# A Two-Helix Binder on a CYTH Domain: Residue by Residue

The surface covered by this binder is built mostly from helices, with loops at its edges. Leucines and a phenylalanine give it greasy patches, arginines lend positive charge, and aspartates add negative charge nearby. It belongs to the CYTH domain-containing protein from *Rhodoblastus*. No binding was measured for this document: the structures and the outcomes alike are computed predictions.

Target sequence: MNVEIERKFLLRTNDWRAEVVDVERYRDGLIAETGCGKVRVRLADSFASLTVKSPATGLARHEFEYPISRSDAELMLTTMCGDMVAQKLRHRVIHEGFEWTVDVYEKRLAGIALAEIELDHEDQHIPLPPWVGAEVTGDARFHKRNMMRLSLASAAPLTVEDLLGLAFLAHA

Starting binder sequence: PSEAEIKRAKAAAEAYYDMAKQIVENSKDLEEFGEKVGRLKSYMIGRGHGLALLYAEELLKSPEFKKMLAELEKRAKENAANQ

The two are predicted to dock like this:
């Protein structure tokens, strides 16, 4: 079953850096998007992939990921994504036996960092590290495509503080 | 506005439309929705995204969004009936 279940968080502190076990640079480009899904190309240091994702229902979404050559991914990134290419350093972080990712965005989204953990099921209990801040799972403000769209619409850099100015969108 | 500016404004409008849908999902009734959408529009103006606001307003008139508002209104009436 190609189902991705994840939770997403802001970062309270930088203490997660002490628990990093791997770092890899990603370039993610959006090729196509409809109301029913999106197509993304990813070029990483160690692999390249083409990914089709459904919209999320709750914490879950369908995800289909296909390995592709690095040369194909480079061509897709440069010719088929326009300005919708995000760059980030993905850190793998192990805390109390659970694997987290901490993505530190670069370029247009520099200054934004988000923690994510993939779950085996929606009700899974996980110990939250002390460096984890507010949960933003399903929050449209922190969807990568929306952060890119907002950053491209103005000359000023997009910051976490700018996104937090929309705090009324969060659950009370 | 240039072709590039229009494209960027339409993309930003899609981001704001996603946020408006989130407002519908998280609001208890149409009054709360209206208040929060008003704050979203003020934010867009304050950020200099007036062109994106124009495109976002067209998306808020879409059949998809009207259906979401109808569902919110139905949910609010059901909740009131159960109190």
């Amino acid at each position: 079953m190609n189902v991705e279940i994840e939770r997403k968080f802001l970062l309270r502190t930088n203490d997660w850096r002490a628990e990093v076990v791997d770092v890899e640079r990603y370039r993610d480009g959006l090729i196509a998007e409809t109301g029913c899904g999106k197509v993304r190309v990813r070029l990483a240091d160690s692999f390249a992939s083409l990914t089709v994702k459904s919209p999320a229902t709750g914490l879950a979404r369908h995800e289909f990921e296909y390995p592709i050559s690095r040369s194909d991914a480079e061509l897709m990134l440069t010719t088929m994504c326009g300005d919708m290419v995000a760059q980030k350093l993905r850190h793998r972080v192990i805390h109390e036996g659970f694997e987290w990712t901490v993505d530190v965005y670069e370029k247009r989204l520099a200054g934004i960092a988000l923690a994510e953990i993939e779950l085996d099921h929606e009700d899974q209990h996980i110990p939250l590290p002390p460096w984890v801040g507010a949960e933003v799972t399903g929050d449209a403000r922190f969807h990568k495509r929306n952060m890119m769209r907002l950053s491209l619409a103005s000359a000023a850099p997009l910051t976490v503080e700018d996104l937090l100015g929309l705090a009324f969108l969060a659950h009370a | 506005p240039s072709e590039a500016e229009i494209k960027r404004a339409k993309a930003a409008a899609e981001a704001y439309y996603d946020m408006a849908k989130q407002i519908v999902e998280n609001s208890k009734d149409l009054e709360e929705f209206g208040e929060k959408v008003g704050r979203l529009k003020s934010y867009m103006i304050g950020r200099g995204h007036g062109l994106a606001l124009l495109y976002a307003e067209e998306l808020l008139k879409s059949p998809e969004f009207k259906k979401m508002l109808a569902e919110l209104e139905k949910r609010a009436k059901e909740n009131a009936a159960n109190q």

In the starting model, helix 1 of the binder lay along the target's Arg145, Asn146, Arg149 and Leu150 and reached Leu166 and Leu169. Helix 2 covered Phe168 and approached Asp162. Each candidate below was built from the best design so far and compared with it.

## 1. R39E

Arg39, on helix 2 of the binder, rested against the target's Phe168. The replacement reversed its charge.

Following R39E, the target was predicted to be bound about as well as by the best design so far, which stayed unchanged. Glu39 made no lasting contact with the target. The contact with Phe168 was probably worth little by itself.

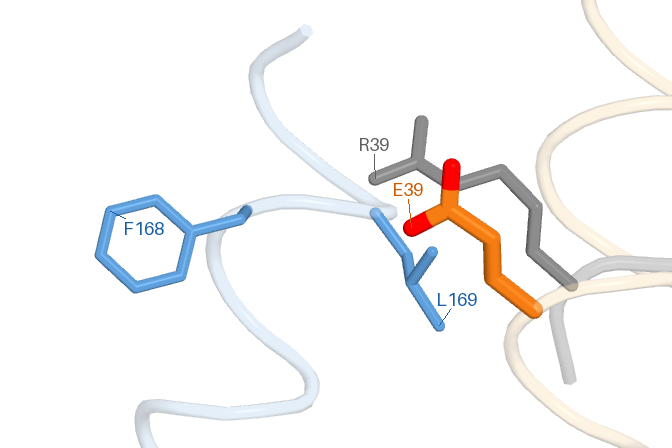
Close-up of R39E in the binder, with the old side chain in gray, the new one in orange and the target's Phe168 and Leu169 in blue. In every panel, a dashed line is a polar contact in that particular model; the description keeps to bonds found in a majority of the models.

## 2. A11K and R47Y

Two replacements came together. Ala11, on helix 1, sat against the target's Arg149. Arg47, on helix 2, formed a salt bridge with Asp162 and hydrogen-bonded to Ser154.

One would have expected this double variant, compared with the best design so far, to bind the target far more weakly, and it was set aside. The model gave no trustworthy placement, so the new contacts could not be read. Lys11 would have brought positive charge towards Arg149, while Tyr47 gave up the charge that paired with Asp162; either could have contributed, and the pair cannot be separated.

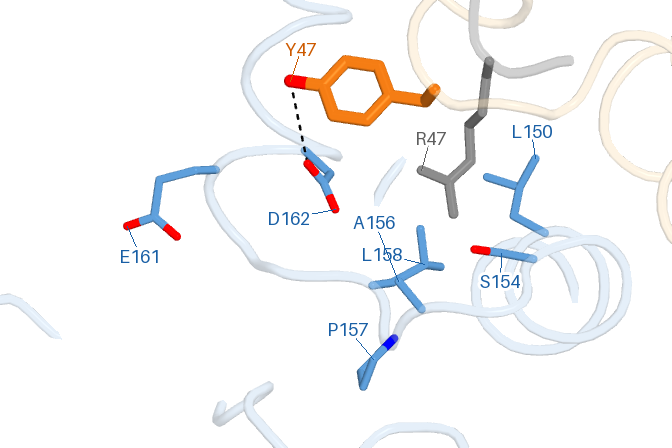
Close-up of R47Y, with the target's Leu150, Ser154, Ala156, Pro157, Leu158, Glu161 and Asp162.

## 3. E14R

Glu14, on helix 1 of the binder, lay against the target's Arg149. Arginine put a positive charge there instead of a negative one.

E14R in the binder was expected to leave affinity for the target essentially intact, and the best design so far did not change. Arg14 still lay against Arg149. The contact apparently did not depend on opposite charges, perhaps because the long side chain could keep its charge at a distance.

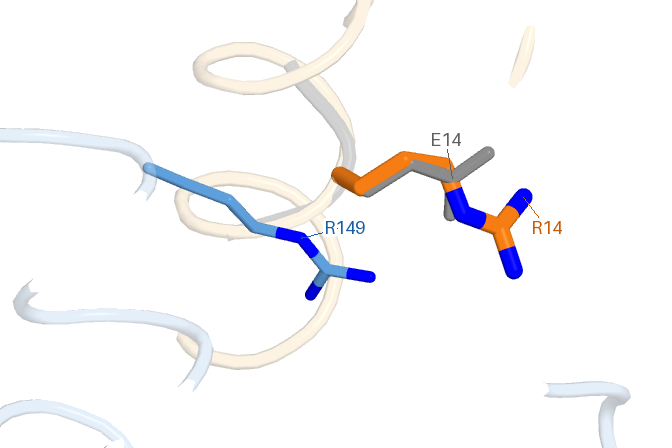
Close-up of E14R beside the target's Arg149.

## 4. K7R

Lys7, near the start of helix 1, had no lasting contact with the target. The replacement kept the positive charge but changed the group carrying it.

The call for K7R was that predicted binding was up, and this candidate became the best design so far. Arg7 showed no lasting contact in its model either, so the contacts do not explain the gain.

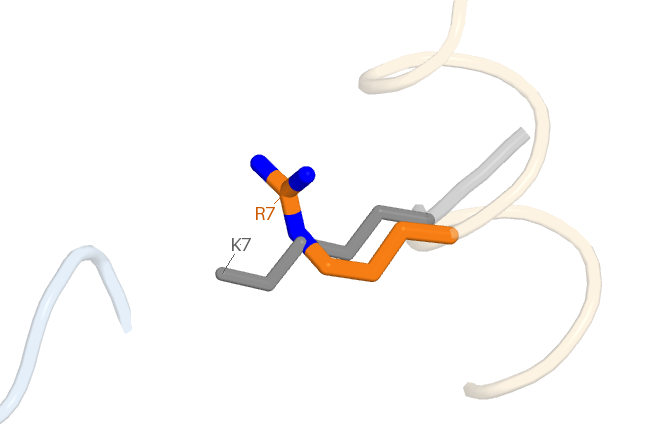
Close-up of K7R, where no target residue is close enough to be drawn.

## 5. Y16R

Tyr16, on helix 1 of the binder, packed its aromatic ring against the target's Leu150. Arginine was long too, but charged.

Y16R made predicted binding much weaker, and the best design so far was kept. The new side chain could not be placed with confidence. A likely reason is that a charged group is a poor partner for greasy Leu150.

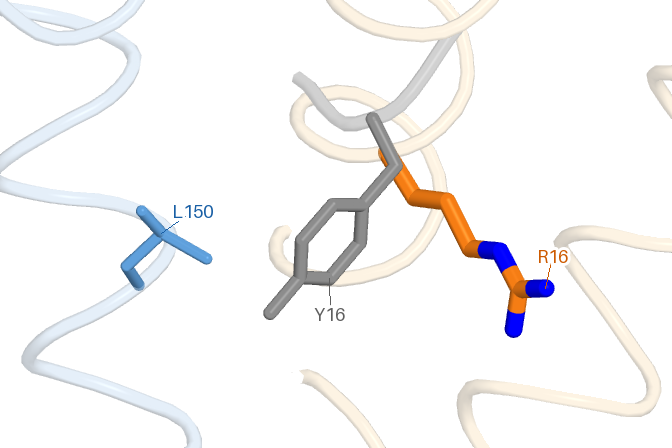
Close-up of Y16R beside the target's Leu150.

## 6. A15G

Ala15, one turn or so along helix 1 from Ala11, nestled among the target's Asn146, Arg149 and Leu150. Glycine removed its only side-chain carbon.

Following A15G, the target was predicted to be bound far worse than by the best design so far, which therefore stood. No reliable pose emerged. Glycine leaves nothing to fill the space and tends to loosen helices, which may account for the loss.

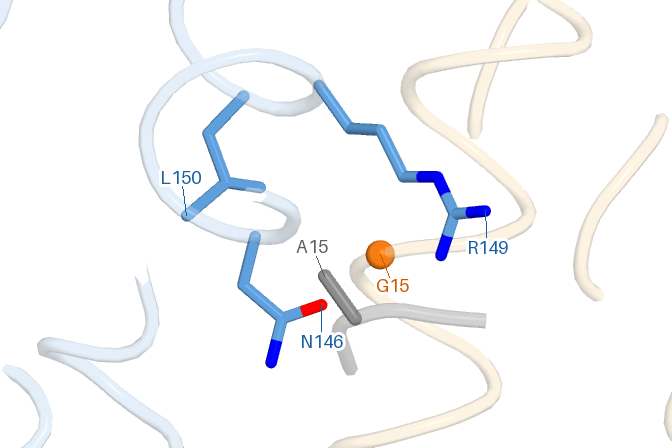
Close-up of A15G with the target's Asn146, Arg149 and Leu150.

## 7. A11P and Q22I

Two replacements on helix 1 were combined. Ala11 touched the target's Arg149. Gln22 touched Asp139, and its side chain hydrogen-bonded to the backbone of Ala140 and Leu169.

One would have expected the double variant to bind the target much more weakly than the best design so far, and it was not carried forward. Its interface could not be modelled with confidence. Proline commonly disrupts helices, and isoleucine cannot form glutamine's side-chain hydrogen bonds; the result does not say which mattered more.

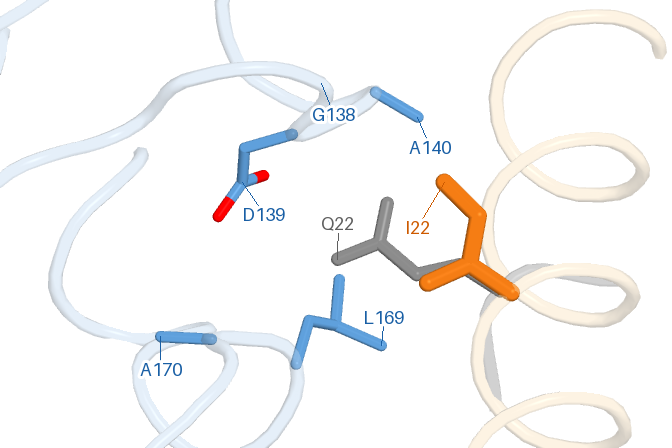
Close-up of Q22I, laid onto the earlier design's pose, with the target's Gly138, Asp139, Ala140, Leu169 and Ala170.

## 8. Y17F and M19F

Both replacements were on helix 1. Tyr17 had no lasting contact with the target, whereas Met19 packed against Arg141, Leu166 and Leu169.

Together, Y17F and M19F in the binder were expected to raise affinity for the target, and this candidate became the best design so far. Phe17 still touched nothing lastingly. Phe19 kept all of Met19's contacts and added Ala140, Asn146 and Leu150, while Gln22 now also packed on Leu169. The broad, greasy ring at position 19 probably helped, though Y17F was not tested separately.

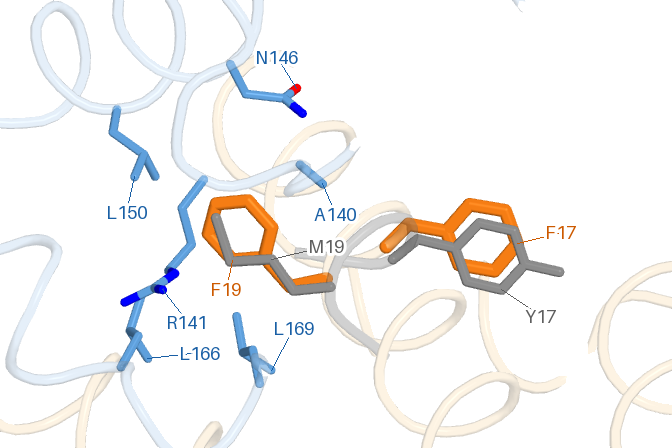
Close-up of M19F and Y17F with the target's Ala140, Arg141, Asn146, Leu150, Leu166 and Leu169.

## 9. D18N and Q22W

Again two helix 1 residues changed. Asp18 now formed salt bridges with the target's Arg145 and Arg149 and a hydrogen bond with Asn146. Gln22 hydrogen-bonded to Asp139 and to the backbone of Ala140 and Leu169.

The call for D18N with Q22W was that predicted binding was down, so the best design so far remained in place. Asn18 kept the bond to Asn146 but lost both salt bridges. Trp22 packed on Asp139, Ala140, Leu169 and Ala170 without glutamine's hydrogen bonds. Elsewhere, Asn26 lost its bond to the backbone of Leu169, though His49 gained one to Ser154. The lost polar pairing probably outweighed the extra packing, but the two replacements' shares are unknown.

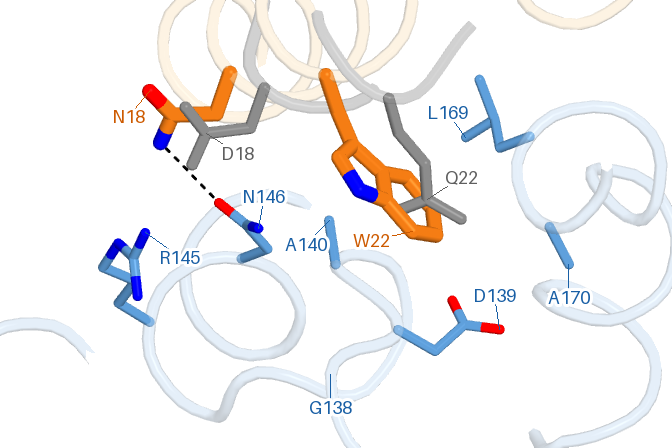
Close-up of Q22W and D18N with the target's Gly138, Asp139, Ala140, Arg145, Asn146, Leu169 and Ala170.

## 10. R8D and F19W

Arg8, near the start of helix 1, paired with the target's Asp83 and packed on Leu152, but lay close to the like-charged Arg108. Phe19 filled the greasy site described above. Both were replaced.

R8D and F19W together made predicted binding much weaker, and the best design so far was retained. The model did not settle on a dependable pose. Asp8 would probably have repelled Asp83, and tryptophan is bulkier than phenylalanine; their effects cannot be told apart.

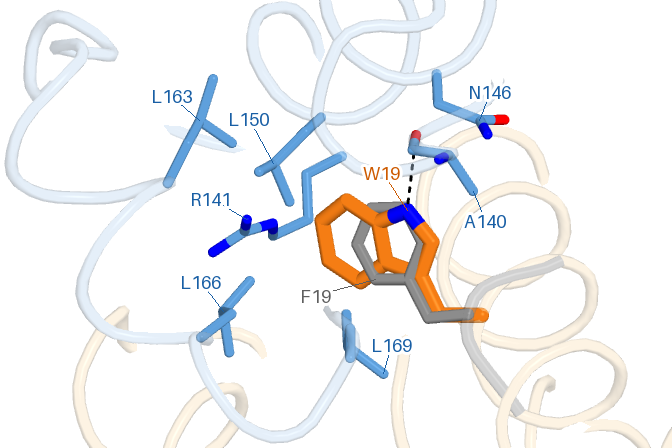
Close-up of F19W with the target's Ala140, Arg141, Asn146, Leu150, Leu163, Leu166 and Leu169.

## 11. F19S and Q22N

Phe19 packed on the target's Leu150, Leu166 and Leu169, among others, and Gln22 held its hydrogen bonds at Asp139, Ala140 and Leu169. Both received smaller, polar replacements.

Following F19S and Q22N, the target was predicted to be bound far worse than by the best design so far, which was left as it was. The new contacts were too uncertain to interpret. Serine is too small and polar to replace the ring's greasy contacts, and asparagine is shorter than glutamine, so both may have contributed.

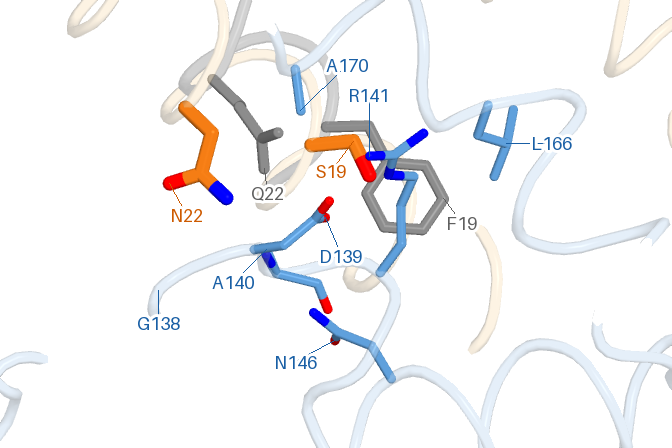
Close-up of F19S and Q22N with the target's Gly138, Asp139, Ala140, Arg141, Asn146, Leu166 and Ala170.

## 12. A15I

Ala15 still sat against the target's Asn146, Arg149 and Leu150. This time the replacement was larger.

One would have expected the A15I variant to bind the target far more weakly than the best design so far, and it was dropped. No pose could be trusted. The likely problem was bulk, with too little room beside the target for isoleucine's branched side chain.

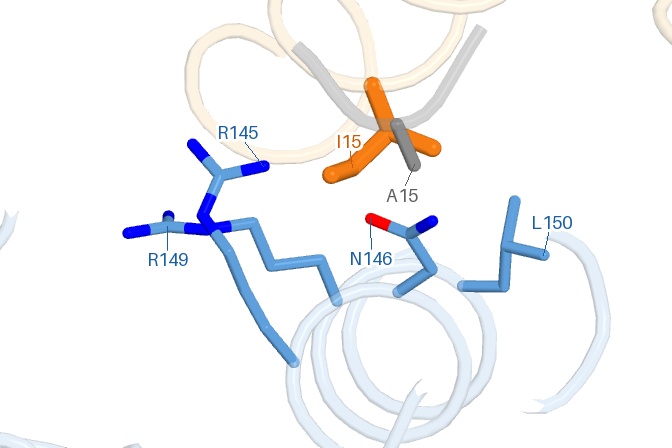
Close-up of A15I with the target's Arg145, Asn146, Arg149 and Leu150.

## 13. R8H

Arg8 paired with the target's Asp83 and packed on Leu152, with Arg108 nearby. Histidine was smaller and usually carries less positive charge.

R8H in the binder was expected to raise affinity for the target, and this candidate became the best design so far. His8 hydrogen-bonded to Asp83 and to the backbone of Leu152, while still packing on Leu152. His49 also gained a hydrogen bond to Ser154. Less positive charge near Arg108 may have helped.

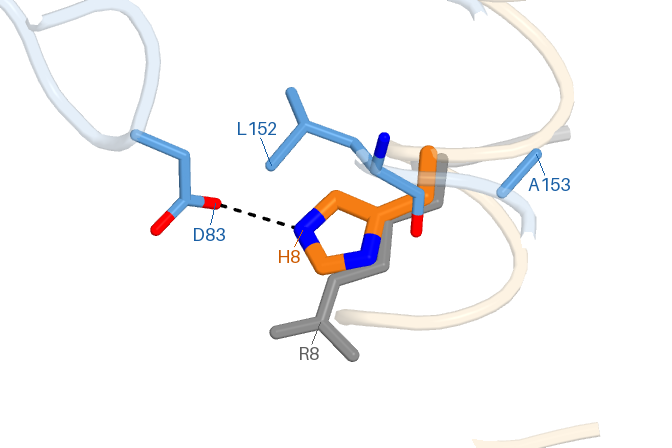
Close-up of R8H with the target's Asp83, Leu152 and Ala153.

## 14. R47K

Arg47, on helix 2, bonded to the target's Ser154 and formed a salt bridge with Asp162. Lysine kept the charge.

The call for R47K was that predicted binding was about flat, so the best design so far was unchanged. Lys47 kept the salt bridge but lost the bond to Ser154. The retained charge was probably enough.

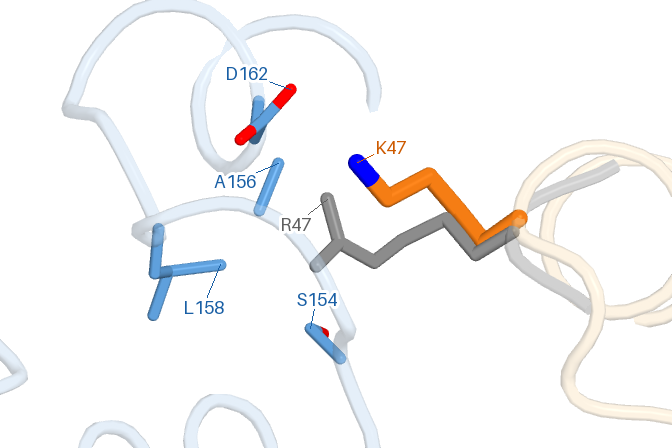
Close-up of R47K with the target's Ser154, Ala156, Leu158 and Asp162.

## 15. A12P

Ala12, on helix 1, only grazed the target's Arg149, Leu150 and Ala153. Proline replaced it in mid-helix.

A12P made predicted binding much weaker, and it was not adopted. Pro12 only grazed Arg149. Glu14 gained a salt bridge with Arg149, but Arg7 lost one with Asp83, His8 lost its bond to the backbone of Leu152, and Tyr16 no longer packed on Leu150. Proline probably disturbed the helix that positions these residues.

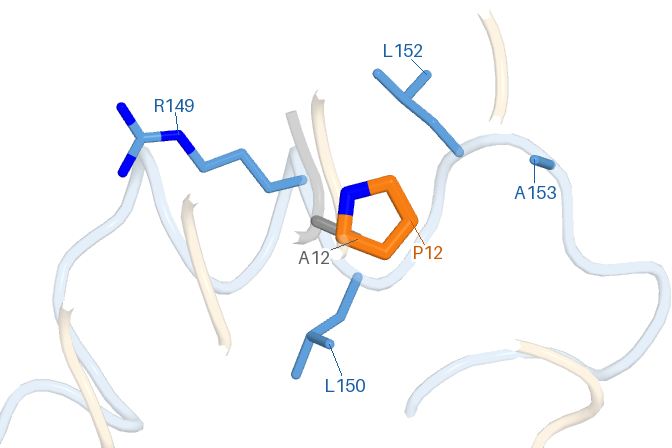
Close-up of A12P with the target's Arg149, Leu150, Leu152 and Ala153.

## The Best Design Overall

The best design overall was the R8H candidate, which also carried K7R, Y17F and M19F. It was predicted to bind far better than the starting design. In its model, Arg7 formed a salt bridge with the target's Asp83.

Final binder sequence: PSEAEIRHAKAAAEAYFDFAKQIVENSKDLEEFGEKVGRLKSYMIGRGHGLALLYAEELLKSPEFKKMLAELEKRAKENAANQ

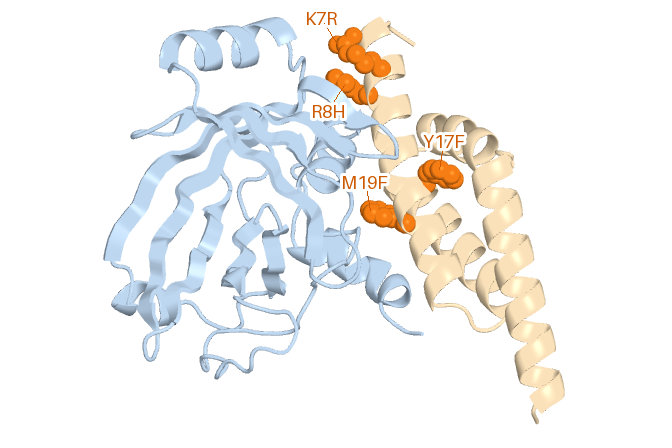
The whole final complex, with the target in pale blue, the binder in pale orange and the side chains that differ from the start as orange spheres.

## What This Target Wants from a Binder

The predictions favor a well-formed helix 1 as the main contact surface. Position 15 needs alanine's small side chain: both glycine and isoleucine were predicted to do much worse. Position 16 favors an aromatic ring against Leu150 over a charged arginine. Position 19 appears to suit phenylalanine, facing Leu150, Leu166 and Leu169, although every replacement there came with another.

At the polar sites, histidine is favored over arginine at position 8, near Asp83 and Leu152. Aspartate at 18 and glutamine at 22 look worth keeping for their bonds to the target, but neither was tested alone. Position 47 needs a positive charge near Asp162, as far as the predictions show; arginine and lysine served about equally. Positions 14 and 39 tolerated charge reversal, and arginine at 7 is favored for reasons the contacts leave unclear.

What to avoid is proline within helix 1, clearly at position 12 and possibly at 11, along with bulk at 15 and charge at 16. Extra packing at 22 should not be bought with lost hydrogen bonds, though that lesson remains tentative.